# Substitutions in a minibinder against a Pseudomonas SiaC family protein

The target is a SiaC family regulatory phosphoprotein domain-containing protein from Pseudomonas, or possibly one domain of it.

Target sequence: MDNFYIEATATSPEVDFRFDQHLLSMKGESYPENAAAFYAPIVQQLRAFLDAKEGATITANIALAYFNSSSTKMLFSIFDALDQSAEAGNRIEVNWYYEEEDETIFEFGEELKADFTSIIFNDHPVTT

The starting binder, 93 residues long: RRRRRFSDAQIEALVREVLEAPERAKREPDSEESKREFRFIRRQLRRMARHSGPGLRRELEEFEEAVELLEENPGAYSEEALRLARRFMRRRR

A model of the two together, with the target as the first chain:
């Protein structure tokens, strides 16, 4: 399947799914007016990719500096897809980047970690 | 240490979600999704307040307290939280 790319805007992240390299990336800020509409093709592409893999290693780099609550619902859908793939036998490594002082993003990452226990979840606090 | 400033657009995007949340809560008032939503909003409001000047900080702290009640009981309608959200949006528009 072809690689999938969405350019960042002021309110939505860059999405860079390099399926041929098993490398997934989301970077920027996320508070689109319609989170479901923005994320629908992203979740669809992700699920189609993951469903075609068996015994693969996939790395996801998530570096969202700010997001609103409707985006958190979509992040849960993304992580659910990743976790189901891990349960199915793939090795899913997630790198969660956040400003060290940002307890809100850290604490949300802890909620993802608690709910999605089959993925390998790596915290990456960043100082600026 | 005031390294992070939140734009009006970022704050507005979060506050707008409080205005929309009661309709979602009516459908599944005690769902984990609803509690998680208000918990995230409350935490983000707290952080925004810490990075704001005195007037805006006071508004956001007041709002955080109202959202805390919704986090504890998402099915309970809070007129105070909605009143504060509507007032906040009017001032920013």
């Amino acid at each position: 399947m072809d690689n999938f790319y969405i350019e960042a805007t002021a309110t939505s992240p860059e999405v860079d799914f390099r399926f041929d390299q098993h490398l997934l990336s989301m970077k920027g800020e996320s508070y689109p007016e319609n989170a479901a509409a923005f994320y629908a093709p992203i979740v669809q592409q992700l699920r189609a990719f993951l469903d075609a893999k068996e015994g693969a290693t996939i790395t996801a780099n998530i570096a969202l500096a700010y997001f609103n609550s409707s985006s958190t619902k979509m992040l849960f859908s993304i992580f659910d897809a990743l976790d189901q793939s891990a349960e199915a036998g793939n090795r899913i490594e997630v790198n969660w980047y956040y400003e060290e002082e940002d307890e809100t993003i850290f604490e949300f990452g802890e909620e993802l970690k608690a709910d999605f226990t089959s993925i390998i979840f790596n915290d990456h606090p960043v100082t600026t | 240490r005031r390294r992070r400033r939140f734009s009006d657009a970022q704050i507005e995007a979060l506050v707008r979600e409080v205005l929309e949340a009661p309709e979602r809560a009516k459908r599944e008032p005690d769902s984990e999704e609803s509690k998680r939503e208000f918990r995230f909003i409350r935490r983000q409001l707290r952080r925004m307040a810490r990075h704001s000047g005195p007037g805006l900080r006071r508004e956001l702290e007041e709002f955080e307290e109202a959202v805390e009640l919704l986090e504890e009981n998402p099915g309970a309608y809070s007129e105070e939280a909605l009143r504060l959200a509507r007032r906040f949006m009017r001032r920013r528009r």

The site on the target includes loop residues E29, Y31 and A65 to N68, helical residues from S69 to F76, and an acid-rich stretch from E101 to D115. None of these binders has been made or tested; structures and binding effects alike are predicted.

## Round 1: Q44→R

Q44, in the binder's second helix, rests against target Y66 and T104. Does arginine here improve binding?

Result: No, a regression is predicted. Arginine keeps that packing and adds a hydrogen bond to the backbone of target F67, but binder F6 leaves Y66, and binder Q10 and E17 lose hydrogen bonds. Fitting the longer side chain may shift the rest of the interface.

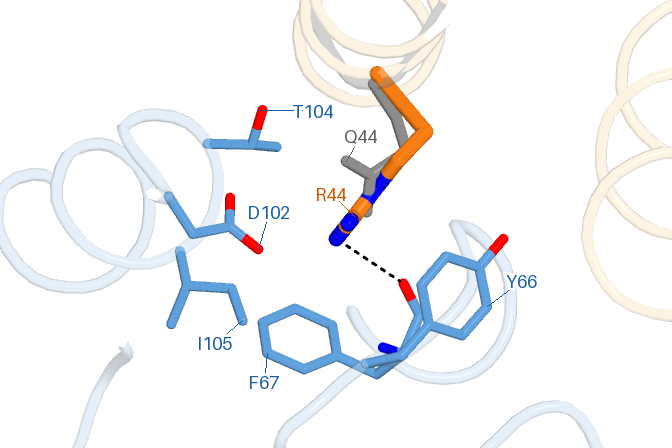
Q44→R with the old side chain in gray, the new one in orange, and target Y66, F67, D102, T104 and I105 in blue. Dashes in these pictures mark polar contacts in a single prediction; the discussion ignores those that don't recur across predictions.

## Round 2: Q44→A

Suppose the same glutamine, lying against target Y66 and T104, is cut back to alanine. What happens to binding?

Result: It is predicted to weaken. Alanine loses Y66 and only grazes T104, so it is probably too short to fill the space between them.

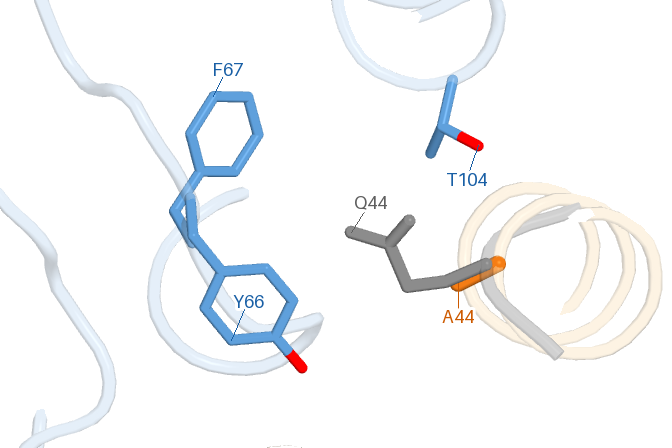
Q44→A beside target Y66, F67 and T104.

## Round 3: R36→I

R36, in the binder's second helix, lies against target F76. Is isoleucine tolerated without loss of affinity?

Result: No, a large loss is predicted. The variant has no reliable modelled placement on the target, so contacts cannot explain the outcome.

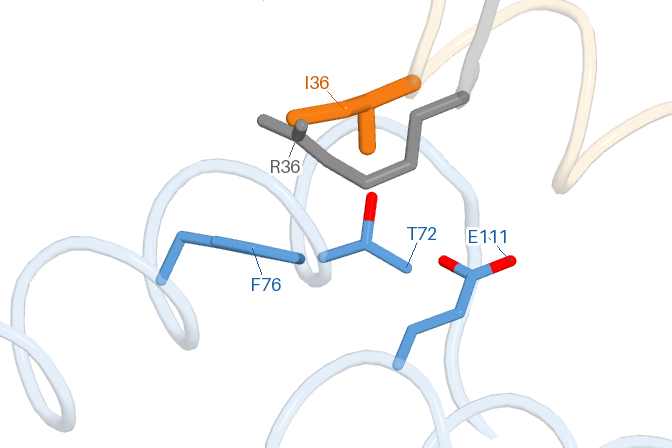
R36→I near target T72, F76 and E111.

## Round 4: R43→A

R43, in the binder's second helix, contacts target T104 and E107 and forms salt bridges with E107 and E111, while its backbone hydrogen-bonds to T104. Is binding diminished with alanine?

Result: Yes, predicted binding is diminished. Alanine keeps the T104 contacts but cannot pair with the glutamates, which may be the cost in this design.

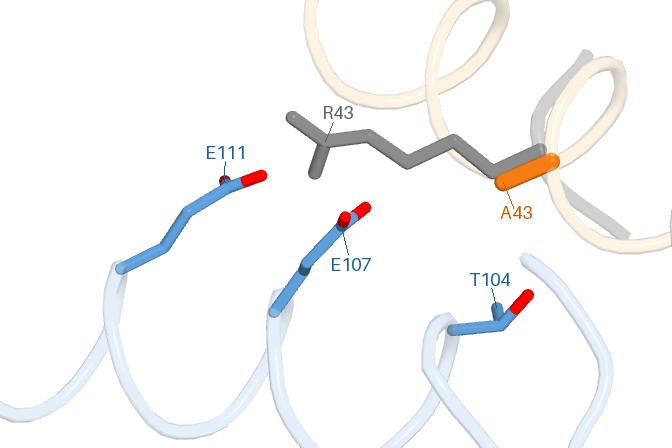
R43→A with target T104, E107 and E111.

## Round 5: R4→I

R4, in the binder's opening loop, forms a salt bridge with target E29. Does isoleucine make a stronger binder than the best design so far, or a weaker one?

Result: A weaker one, as modelled. Isoleucine settles against target E101 instead, and a nonpolar contact with an acidic residue is probably poor compensation for a charge pair.

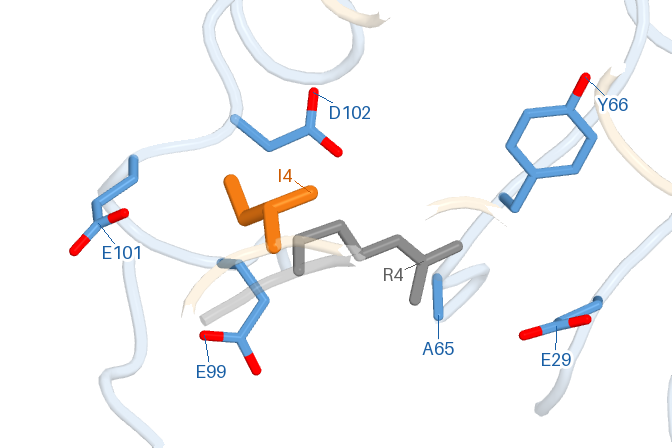
R4→I with target residues including E29, Y66 and E101.

## Round 6: R47→K

R47, in the binder's second helix, forms salt bridges with target D102 and E103 and hydrogen-bonds to the backbone of E101. Is lysine an improvement?

Result: No, the prediction is a regression. Lysine pairs with D102 and touches target T104, but loses E101 and E103. Arginine's broad guanidinium group seems to reach several partners in a way that a single amine cannot.

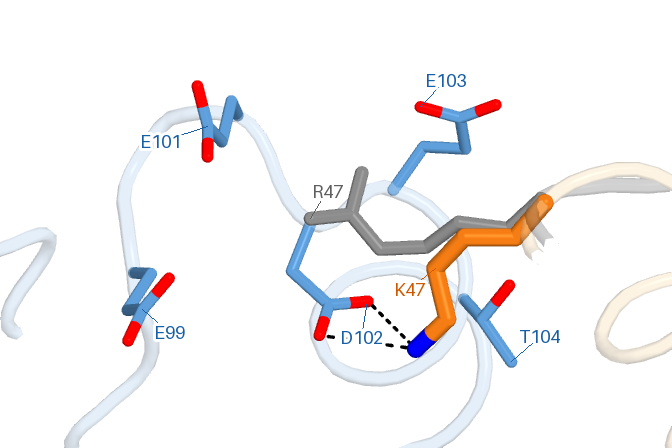
R47→K beside target E101, D102, E103 and T104.

## Round 7: Q10→V

Q10, in the binder's first helix, hydrogen-bonds to target E29, lies against Y31 and Y66, and bonds to Y66 through its own backbone. If valine takes its place, what happens to binding?

Result: It is expected to weaken. Valine still touches both tyrosines, but the hydrogen bonds go and binder F6 leaves Y66. Packing alone appears insufficient here.

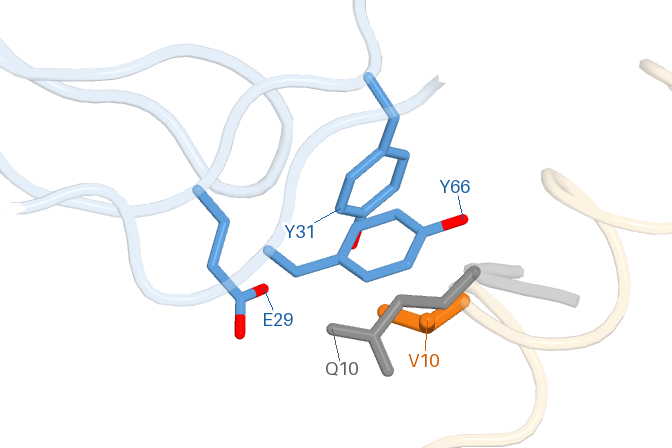
Q10→V with target E29, Y31 and Y66.

## Round 8: R43→L

Binder R43 touches target T104 and pairs with E107 and E111. Can leucine replace it without loss of affinity?

Result: No, predicted affinity falls. The lost charge could matter in this design, but the modelled complex is too uncertain to support an explanation.

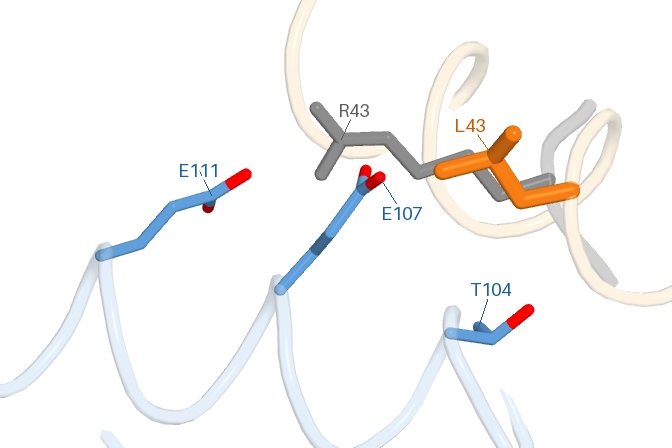
R43→L near target T104, E107 and E111.

## Round 9: A13→N

A13, in the binder's first helix, sits against target Y31. Is binding diminished with asparagine?

Result: No, it is predicted to be greatly enhanced, and A13→N is carried forward. Asparagine keeps the Y31 contact and hydrogen-bonds to target N68, probably supplying a polar partner where a methyl group cannot. Elsewhere, binder Q44 gains a bond to the backbone of target F67, while binder Q10, E17 and R43 give up some polar contacts, so the new bond may not be the whole reason.

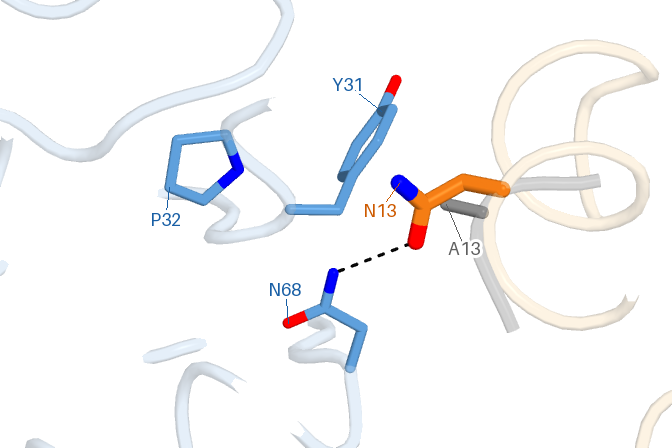
A13→N with target Y31, P32 and N68.

## Round 10: Q44→L

Binder Q44 now bonds to the backbone of target F67 as well as touching Y66 and T104. Is the leucine variant stronger or weaker than the best design so far?

Result: Far weaker, by prediction. Leucine is similar in size but lacks the polar amide. That may matter, though no dependable bound arrangement emerges to show it.

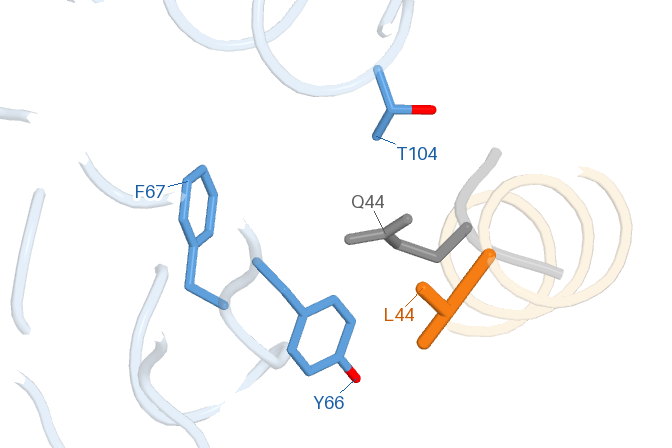
Q44→L beside target Y66, F67 and T104.

## Round 11: R47→D

Binder R47 pairs with target D102 and E103 and bonds to the backbone of E101. Does reversing its charge with aspartate improve binding?

Result: No, computed binding worsens. Aspartate hydrogen-bonds to target T104 but puts negative charge close to D102 and E103. Repulsion in place of salt bridges is the likely cause.

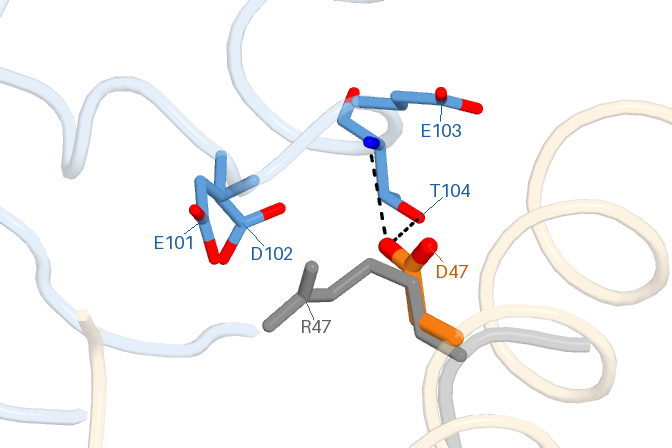
R47→D with target E101, D102, E103 and T104.

## Round 12: E33→F

E33, in the loop between the binder's first and second helices, touches target K73 and forms a salt bridge with it. Suppose it becomes phenylalanine. What happens to binding?

Result: It is predicted to improve, and E33→F joins A13→N in the best design so far. The ring lies across target S69, S70 and K73, and this broader packing plausibly outweighs the lost salt bridge. In addition, binder L14 meets target N68, the backbone of binder E32 bonds to K73, and binder R36 pairs with target E111.

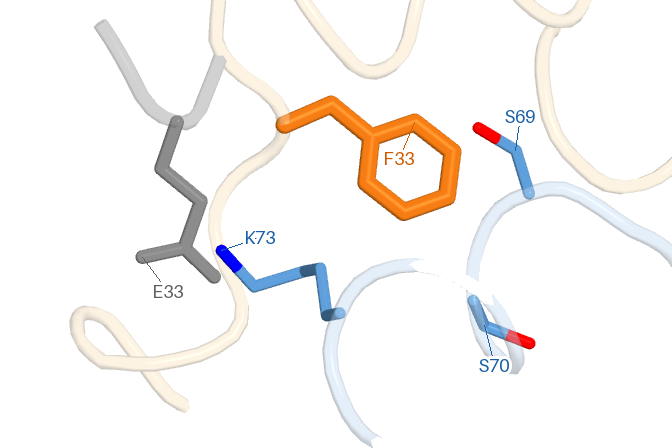
E33→F with target S69, S70 and K73, the old binder laid onto the new pose.

## Round 13: R43→L

In the design carrying N13 and F33, binder R43 pairs with target E107 and E111, and its backbone bonds to T104. Is leucine tolerated in this setting?

Result: Yes, with predicted affinity about unchanged, though it is not carried forward. Leucine only brushes T104 and E107. The contrast with round 8 suggests that the improved interface depends less on these salt bridges, but the contacts do not establish why.

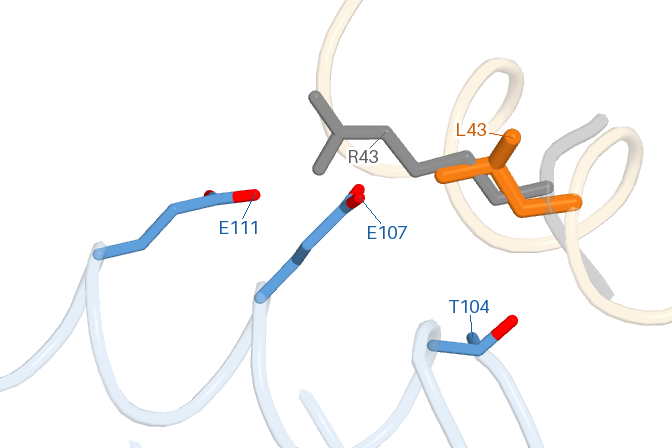
R43→L beside target T104, E107 and E111.

## Round 14: S31→Y

Binder S31, in the same loop as F33, makes only a glancing contact with target K73. Does tyrosine diminish binding?

Result: Yes, according to the prediction. The tyrosine finds no stable partner on the target, binder E32 loses its bond to K73, and binder F33 leaves target S69 and S70. The bulky ring may rearrange the loop.

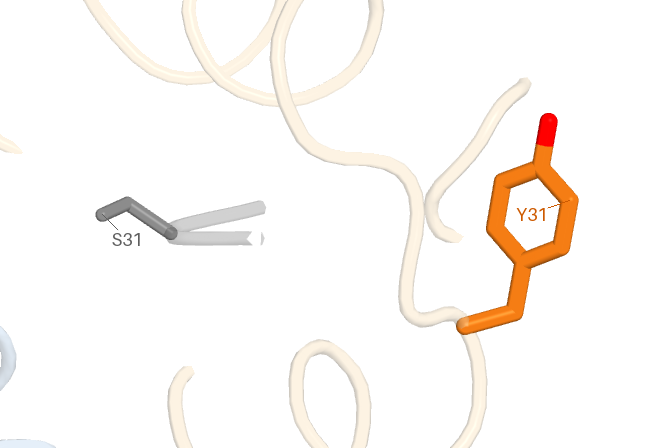
S31→Y with the old binder laid onto the new pose and no target residue close enough to draw.

## Round 15: Q44→N

In the best design so far, binder Q44 rests against target Y66 and T104. Does asparagine, one carbon shorter, give a stronger binder or a weaker one?

Result: A much weaker one is predicted. Asparagine bonds to the backbone of target F67 but loses the packing, and binder R43 and R47 lose hydrogen bonds to target T104 and E101, respectively. Taken with arginine, alanine and leucine, this suggests that the position needs both glutamine's length and its polarity.

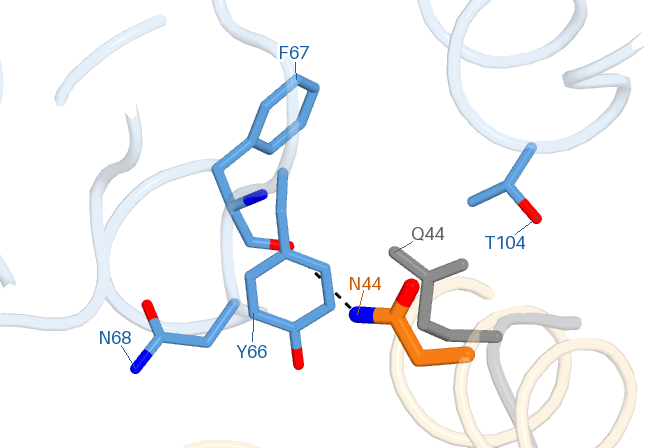
Q44→N with target Y66, F67, N68 and T104.

## Round 16: L14→A

L14, in the binder's first helix, leans on target N68. Is alanine an improvement?

Result: No, it is a predicted step back. Alanine loses N68 and scarcely reaches target Y66, while binder F33 slips off target S70. Leucine's bulk may help seat this part of the binder.

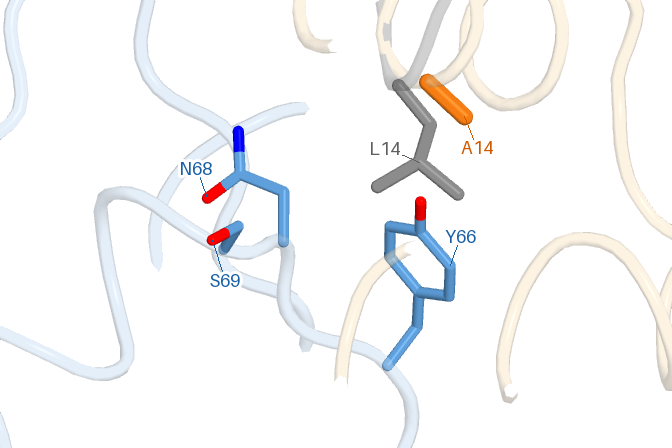
L14→A near target Y66, N68 and S69.

## Round 17: E37→Q

E37, in the binder's second helix, touches and forms a salt bridge with target K73, and its backbone bonds to S69. What happens if neutral glutamine replaces it?

Result: Binding is expected to weaken. Glutamine hydrogen-bonds to S69, and K73 pairs with binder E28 instead. Binder E32 loses its bond to K73, and binder F33 leaves target S69 and S70. The original charge may hold K73 where the loop can fit around it.

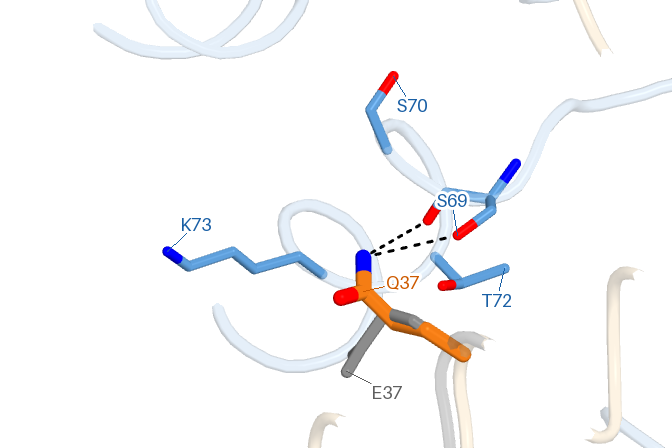
E37→Q with target S69, S70, T72 and K73.

## Round 18: E17→T

E17, in the binder's first helix, lies against target N68 and S69 and hydrogen-bonds to N68, S70 and the backbone of S69 and S70. Is threonine tolerated without loss of affinity?

Result: No, computed affinity drops sharply. Threonine hardly reaches the serines, and binder L14 loses contact with N68. The side chain is probably too short to maintain the hydrogen-bond network.

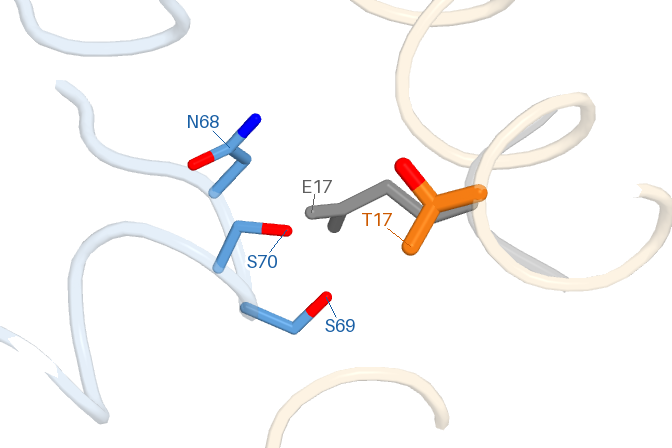
E17→T beside target N68, S69 and S70.

## Round 19: E17→Y

The same binder glutamate, bonded to target N68, S69 and S70, now becomes tyrosine. Is binding diminished?

Result: Yes, predicted binding is greatly diminished. Tyrosine rests on S69 and S70 but makes none of glutamate's hydrogen bonds. These serines begin a target helix, where free backbone NH groups suit a carboxylate, which likely explains why neither threonine nor tyrosine can stand in.

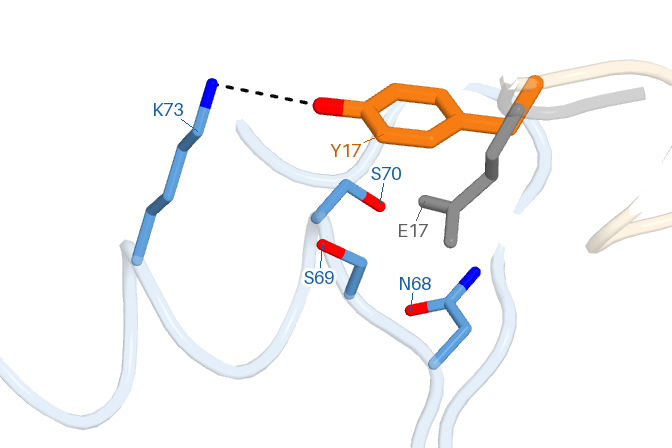
E17→Y with target N68, S69, S70 and K73.

## The final design

The overall best design carries A13→N and E33→F. It is predicted to bind far better than the start, and its interface is modelled with confidence.

Final sequence: RRRRRFSDAQIENLVREVLEAPERAKREPDSEFSKREFRFIRRQLRRMARHSGPGLRRELEEFEEAVELLEENPGAYSEEALRLARRFMRRRR

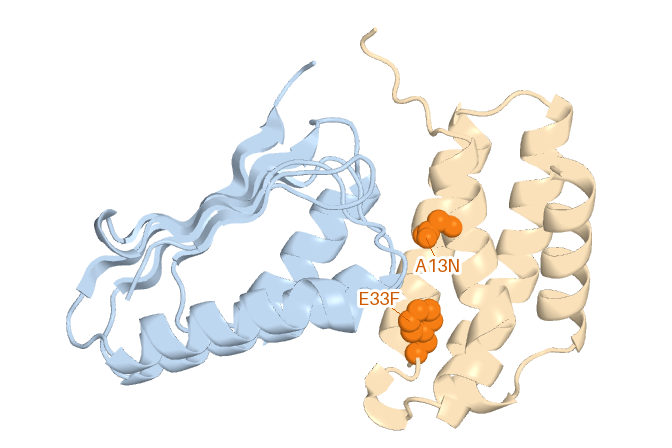
The whole final complex, with the target in pale blue, the binder in pale orange and the side chains that differ from the start as orange spheres.

## What does this target want from a binder?

Along the binder's first helix, the predictions favor well-placed polar groups: glutamate at 17 for target N68 to S70, asparagine at 13 for Y31 and N68, and glutamine at 10 for E29, with leucine at 14 adding packing. Around target K73, they favor phenylalanine at binder position 33 and glutamate at 37.

Along the second helix, they favor glutamine at 44 over every alternative tried. The target's acidic residues suit arginine at binder positions 36 and 47, and at 4 in the opening loop. Arginine at 43 matters in the starting design but can give way to leucine in the final one. Binder F40 sits among target residues including F67, T72 and F108, though no round tests its contribution.

The predictions argue against negative charge near target D102 and E103, tyrosine at binder position 31, and trading the hydrogen bonds of binder positions 10 and 17 for packing alone. Replacing a charged residue with a hydrophobic one improves predicted binding only at position 33, where the ring finds a broader surface to cover.